User: What chemical problem does this site on a Cyanophyceae cupin pose for a nanobody?

Advisor: It mixes charged side chains, polar groups and hydrophobic patches across strands and loops, so a binder must cover greasy surface without stranding charges. All structures and binding effects here are computed, not measured.

User: The target sequence is MFNNSNNPQASILYRHGDVLIRHIASLPVGAQKRLGATLAHGEITGHSHRIQQSHAVQLWVHGSDLFLEVKEPNATLVHEEHRAIELPQGLYHVWRQREYRPDAYVEVVD
The starting nanobody, numbered sequentially like the target, is QVQLVESGGGLVQPGRSLRLSCAASGYTISYLTLAWYRQAPGKQRELVASIFIDGDTYYADSVKGRFTISRDNGKNTVYLQMNSLKPEDTAVYYCNVNNSEYWGQGTQVTVSS

Structure prediction before any mutation:
Amino acid sequence: MFNNSNNPQASILYRHGDVLIRHIASLPVGAQKRLGATLAHGEITGHSHRIQQSHAVQLWVHGSDLFLEVKEPNATLVHEEHRAIELPQGLYHVWRQREYRPDAYVEVVD
Amino acid sequence: QVQLVESGGGLVQPGRSLRLSCAASGYTISYLTLAWYRQAPGKQRELVASIFIDGDTYYADSVKGRFTISRDNGKNTVYLQMNSLKPEDTAVYYCNVNNSEYWGQGTQVTVSS
Repeated sequence: MFNNSNNPQASILYRHGDVLIRHIASLPVGAQKRLGATLAHGEITGHSHRIQQSHAVQLWVHGSDLFLEVKEPNATLVHEEHRAIELPQGLYHVWRQREYRPDAYVEVVD
Repeated sequence: QVQLVESGGGLVQPGRSLRLSCAASGYTISYLTLAWYRQAPGKQRELVASIFIDGDTYYADSVKGRFTISRDNGKNTVYLQMNSLKPEDTAVYYCNVNNSEYWGQGTQVTVSS
């Protein structure tokens, strides 16, 4: 994967369906190891966003936040319905993009 | 921001040793995934060795058995012990938080007879 060497930013956003992943410098104090390599499950299909090389990563949790540590030069993020993404070695914050239903809500701004 | 300062480079003969240091400020190194990279003239920067939050390590095949990465939390410093140096190890060595955002100036290592 080529990076722009003129502006190497840790703000690169990886998107895999509704799973979002961004480099971070530091793990939060008190984060705990979580077993496995699955980042997110589909509630209906049983499909999942997961790291193919499960031994290449360590997941961490802190409160409701999920973090991914890639320990090999590269890890492959896979899902049955999405193209694979290659993640370089490093530490990442992982979250889900939330969708809302626009049918019944009016947001009131005071 | 993580600020990383590399030091310990120099000119050495093949077969000799050097110890590189990476001093960090702004963050506690025990919560970072840190790596050494190197770049020879005209080549892309390559991963050399990494130390992970839980203390696990990674080494590129070209340096396994010769280089050792370590961490001293009390000094907030990561080290790269480089033994049995070869001319092919000649490069500028960089320490990074394993995400490419914050690069130091690097330290030159030259292995030449």

Binder Ile53 in CDR2 packs against target Leu27, Trp60, Glu69 and Leu91, and its backbone hydrogen-bonds to Glu69. Asn99 in CDR3 grazes target His23. What do I53T and N99F do?

Advisor: The pair is predicted to be very harmful. No reliable pose emerges, and neither substitution can be blamed individually.

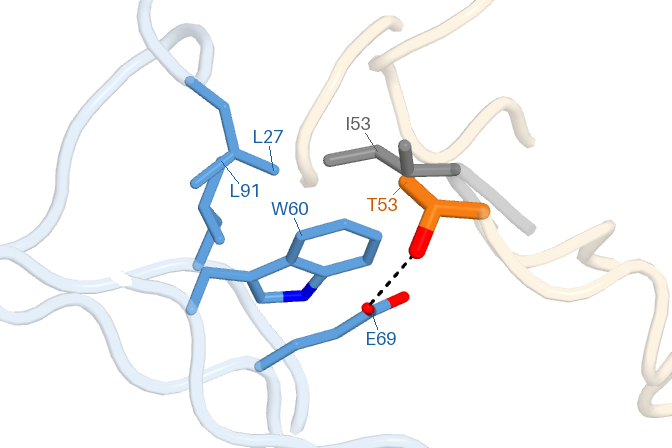
I53T near target Leu27, Trp60, Glu69 and Leu91, with the old side chain gray, the new one orange and target residues blue. In every panel, a dashed line is a polar contact in that particular model; the text goes by what most predictions agree on, which may be fewer bonds.

User: What about N99F with E101G, in CDR3, where Glu101 brushes target Pro8?

Advisor: Expect a much weaker binder, again with an uncertain pose. The faint original contacts do not explain it.

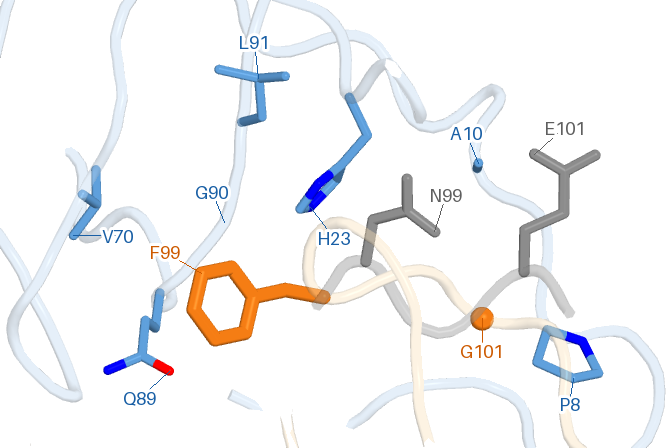
N99F and E101G overlaid on the parent pose, near target Pro8, His23 and Gln89.

User: CDR3's Asn98 rests on target Gly90. How does N98R fare with E101P?

Advisor: They are expected to hurt badly, leaving no dependable pose. Proline might constrain the loop, but its effect is not isolated.

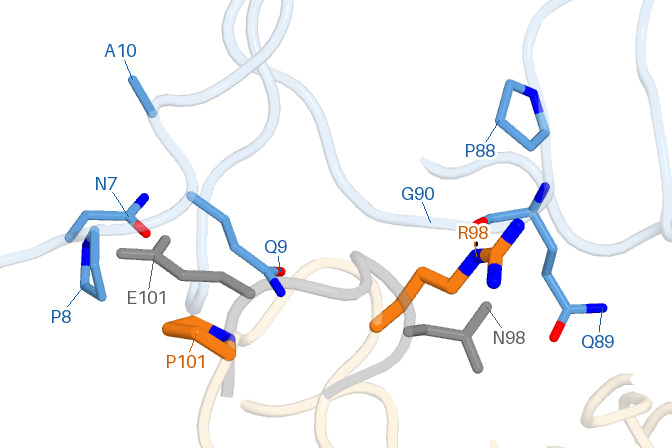
N98R and E101P near target Pro8, Gln89 and Gly90.

User: Thr33 in CDR1 hydrogen-bonds to target Glu69. What about T33V with E101G?

Advisor: This variant is predicted to be helpful and becomes the parent sequence. Val33 packs against Glu69, while Gly101 skims target Asn7 and Gln9. Nonpolar packing or a more flexible CDR3 could be responsible.

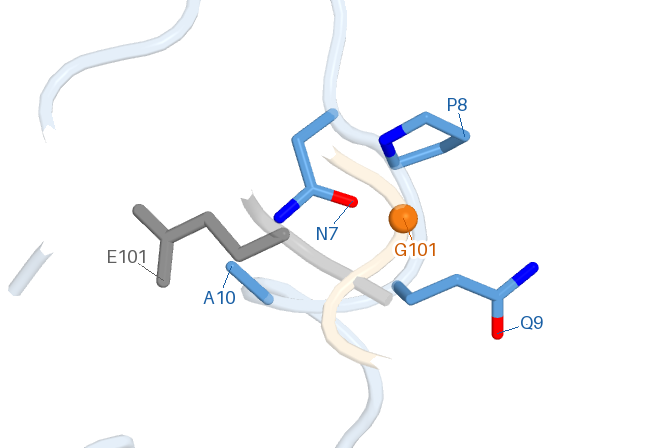
E101G beside target Asn7, Pro8 and Gln9.

User: Tyr27 in CDR1 now has no steady partner. Does Y27N matter?

Advisor: It is predicted to be harmless but no better, so it is not kept. Asn27 grazes target Ser26, and binder Tyr102 leaves target Asn7. The ring at 27 seems dispensable here.

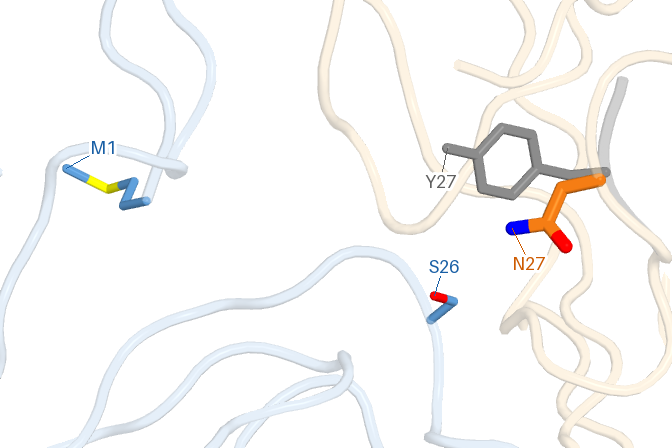
Y27N near target Met1 and Ser26.

User: Tyr31 in CDR1 pairs backbones with target Leu27 and touches Val29. Asn98 now hydrogen-bonds to target His23 and the backbones of Ile24 and Ala25, and packs on His23 and Gly90. And with Y31T and N98F?

Advisor: A weaker binder is expected. Thr31 keeps the backbone bond but loses Val29, and Phe98 retains only packing on His23. Binder Ile53 and Tyr102 also lose contacts. Lost hydrogen bonds or lost packing could account for it.

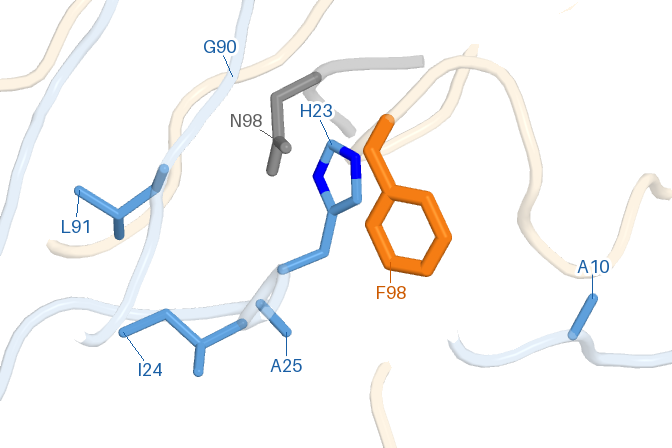
N98F near target His23, Ile24, Ala25 and Gly90.

User: Ile53 still contacts target Leu27, Trp60, Glu69 and Leu91. What does I53T do alone?

Advisor: It is expected to help, and joins the parent sequence. Thr53 gives up Trp60 but keeps the other contacts and adds a hydrogen bond to Glu69. Binder Val33 reaches Leu91 and Asp54 reaches Trp60, though Asp54 nears the like-charged Glu69 and Val97 leaves target Ala25. Threonine probably suits this mixed surface by offering both a hydroxyl and a methyl.

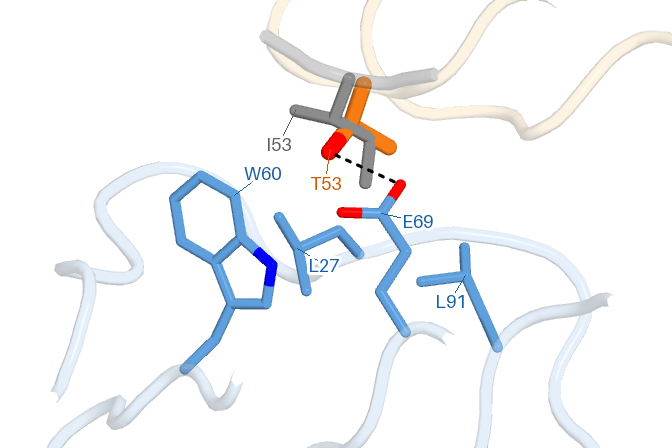
I53T among target Leu27, Trp60, Glu69 and Leu91.

User: Tyr27 now touches target Phe2. Asp54 in CDR2 forms salt bridges with target Lys33 and Lys71 and packs on Lys33 and Trp60. What follows from Y27N with D54I?

Advisor: The prediction is strongly harmful, with no trustworthy pose. Since Y27N was tolerated in an earlier parent, the lost salt bridges are the likelier cause.

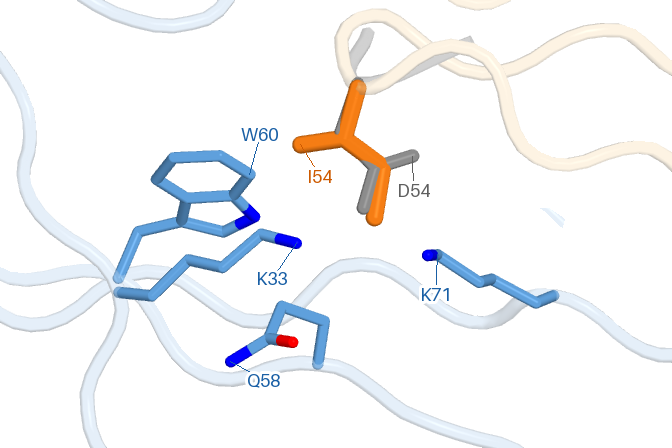
D54I overlaid on the parent pose, near target Lys33, Trp60 and Lys71.

User: Gly26 in CDR1 has no stable contact, and Ser50 in CDR2 hydrogen-bonds to target Gln89. How about G26T with S50R?

Advisor: This is expected to be a far weaker binder. Thr26 finds no partner. Arg50 bonds to and packs on Gln89, but binder Phe52 loses Gln89 and Asp54 loses Trp60. Arginine may crowd its neighbours, though losing glycine could also matter.

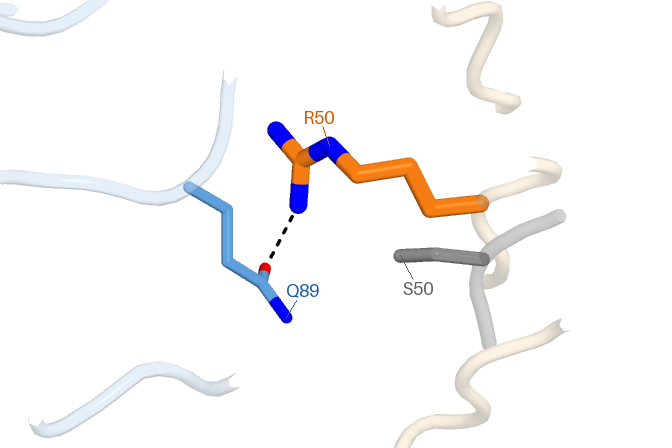
S50R beside target Gln89.

User: Tyr102 in CDR3 hydrogen-bonds to the backbone of target Asn6 and packs along Asn6, Asn7 and Pro8. What about Y102F?

Advisor: The parent sequence stays, as this is predicted to be harmless without helping. Phe102 only skims Asn6 and Pro8, suggesting the hydroxyl's bond contributes little.

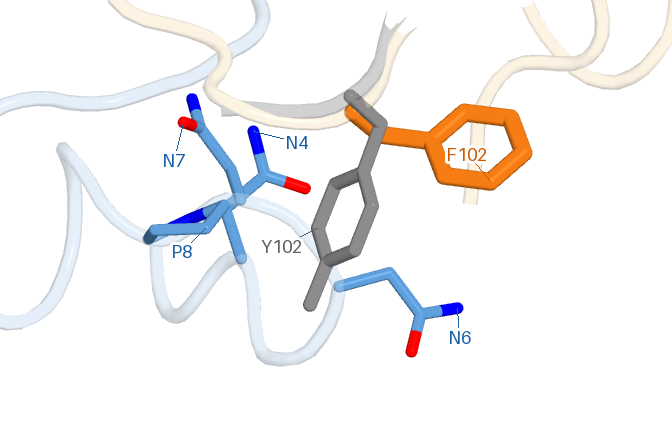
Y102F near target Asn6, Asn7 and Pro8.

User: Phe52 in CDR2 lies against target Glu69, Lys71 and Gln89, while Gly101 grazes target Asn7, Pro8 and Gln9. What do F52E and G101V do?

Advisor: Together they are expected to hurt severely, and the pose becomes uncertain. Glutamate would replace ring packing with a negative charge near Glu69, and valine could stiffen CDR3.

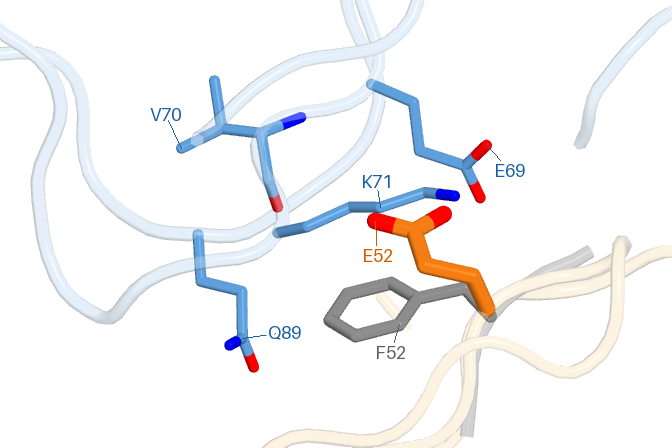
F52E overlaid on the parent pose, near target Glu69, Lys71 and Gln89.

User: Asp56 in CDR2 packs and forms a salt bridge with target Lys71, and Ser50 bonds to target Gln89. What about S50N with D56F?

Advisor: A much weaker binder is expected, with no convincing pose. Phenylalanine cannot form that salt bridge, although the larger residue at 50 may share the blame.

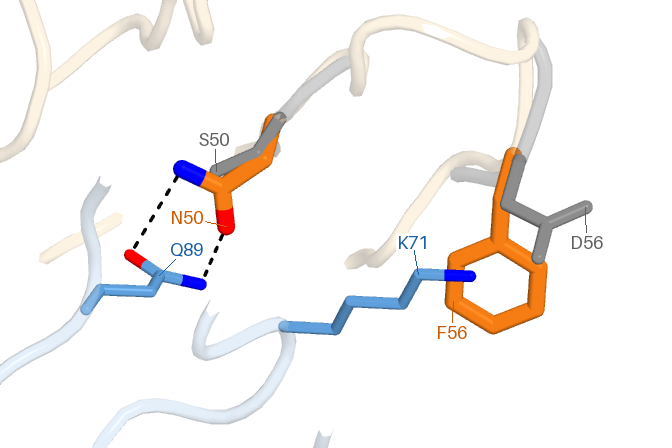
D56F and S50N near target Lys71 and Gln89.

User: With Tyr27 on target Phe2 and Asp54 bridging the two target lysines, how do Y27G and D54A fare?

Advisor: They are predicted to be very harmful. The pose shifts, Gly27 has no steady contact, Ala54 merely brushes Lys33, and binder Asp56 loses its packing on Lys71. Both variants lacking Asp54 suggest its charge anchors CDR2, but both also alter position 27.

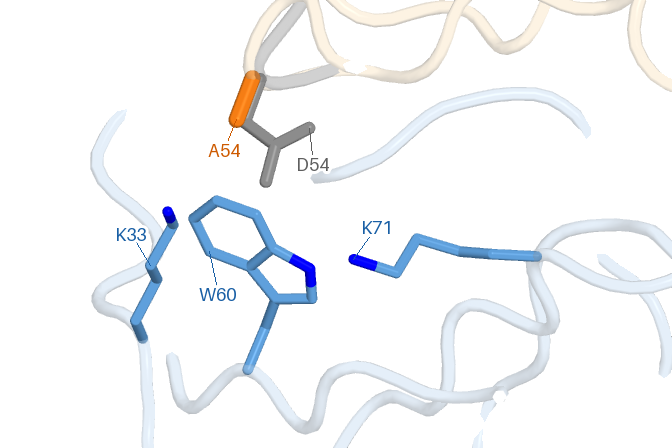
D54A near target Lys33, Trp60 and Lys71.

User: Leu32 in CDR1 touches target Phe2 and Ser26. And L32H?

Advisor: It is predicted to be harmless, with no gain, and is not carried forward. His32 keeps only Ser26, so the Phe2 contact appears optional.

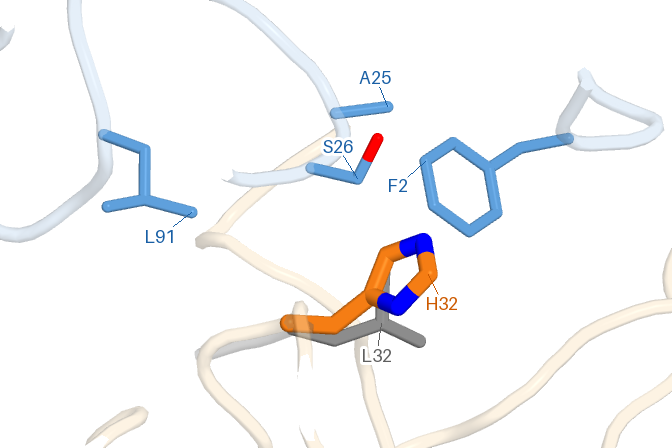
L32H near target Phe2 and Ser26.

User: Thr53 hydrogen-bonds to target Glu69 and packs on it, Leu27 and Leu91. Tyr102 lines target Asn6 through Pro8. What about T53S with Y102T?

Advisor: These are expected to hurt greatly. Ser53 keeps both hydrogen bonds but loses the packing, and Thr102 only grazes Asn7. Binder Val33 leaves Leu91, while Leu32 gains target Ala25. The missing methyl, the missing ring or both may be responsible.

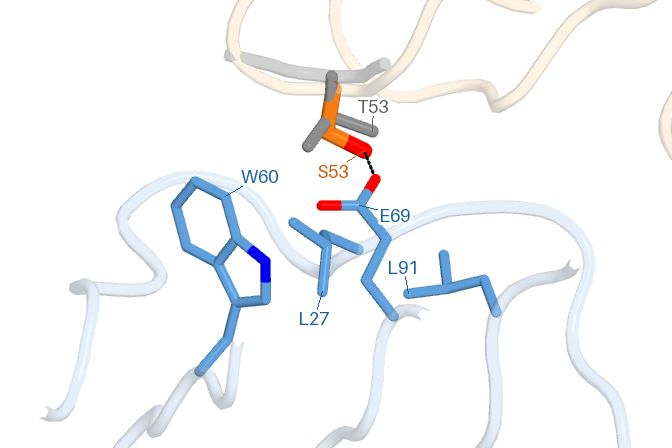
T53S near target Leu27, Glu69 and Leu91.

User: Asn98 now hydrogen-bonds to target His23 and Gln89. Asn99 lightly touches target Asn7, Gln9, His23, Pro88 and Gln89. What do N98R and N99F do?

Advisor: This variant is expected to be a stronger binder and becomes the parent sequence. Arg98 bonds to the Gln89 backbone, Phe99 packs against target His23 and Pro88 through Tyr92, and binder Val33 gains Gly90. The ring plausibly fills a patch that asparagine only skimmed. Both substitutions appeared in poorly scoring earlier variants, so any benefit seems to depend on their pairing or on the surrounding sequence.

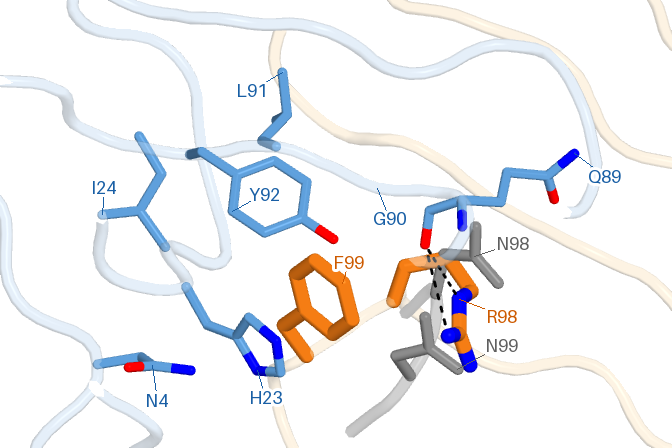
N99F and N98R near target His23, Gln89, Gly90, Leu91 and Tyr92.

User: Which design is best overall?

Advisor: That one, carrying T33V, I53T, N98R, N99F and E101G. It is expected to be a far stronger binder than the start, with a confidently modelled interface: QVQLVESGGGLVQPGRSLRLSCAASGYTISYLVLAWYRQAPGKQRELVASIFTDGDTYYADSVKGRFTISRDNGKNTVYLQMNSLKPEDTAVYYCNVRFSGYWGQGTQVTVSS

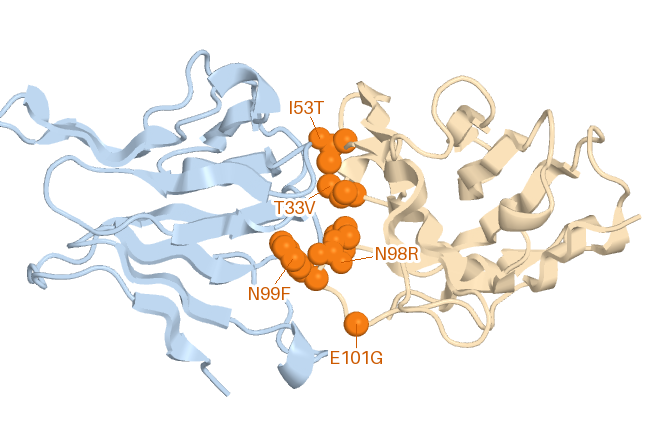
The final complex, with the target pale blue, the binder pale orange and changed side chains as orange spheres.

User: What does this target want from a binder?

Advisor: The predictions favor a CDR2 with threonine at 53, bonding to target Glu69 while packing on Leu27 and Leu91. Around it they favor an aromatic ring at 52, a small serine at 50 for target Gln89, and aspartates at 54 and 56 facing the target's lysines. CDR1 supplies Tyr31's backbone pairing and Val33's packing. In CDR3, the favored combination is Arg98, Phe99 against the target's His23 and Pro88 to Tyr92 patch, and Gly101, whose backbone bonds to target Asn7 in the final model.

Positions 27, 32 and 102 tolerate the single substitutions tried. The predictions argue against removing the CDR2 aspartates, enlarging 50, charging 52, shrinking 53 and 102 together, or placing proline or valine at 101, though each warning rests on paired substitutions.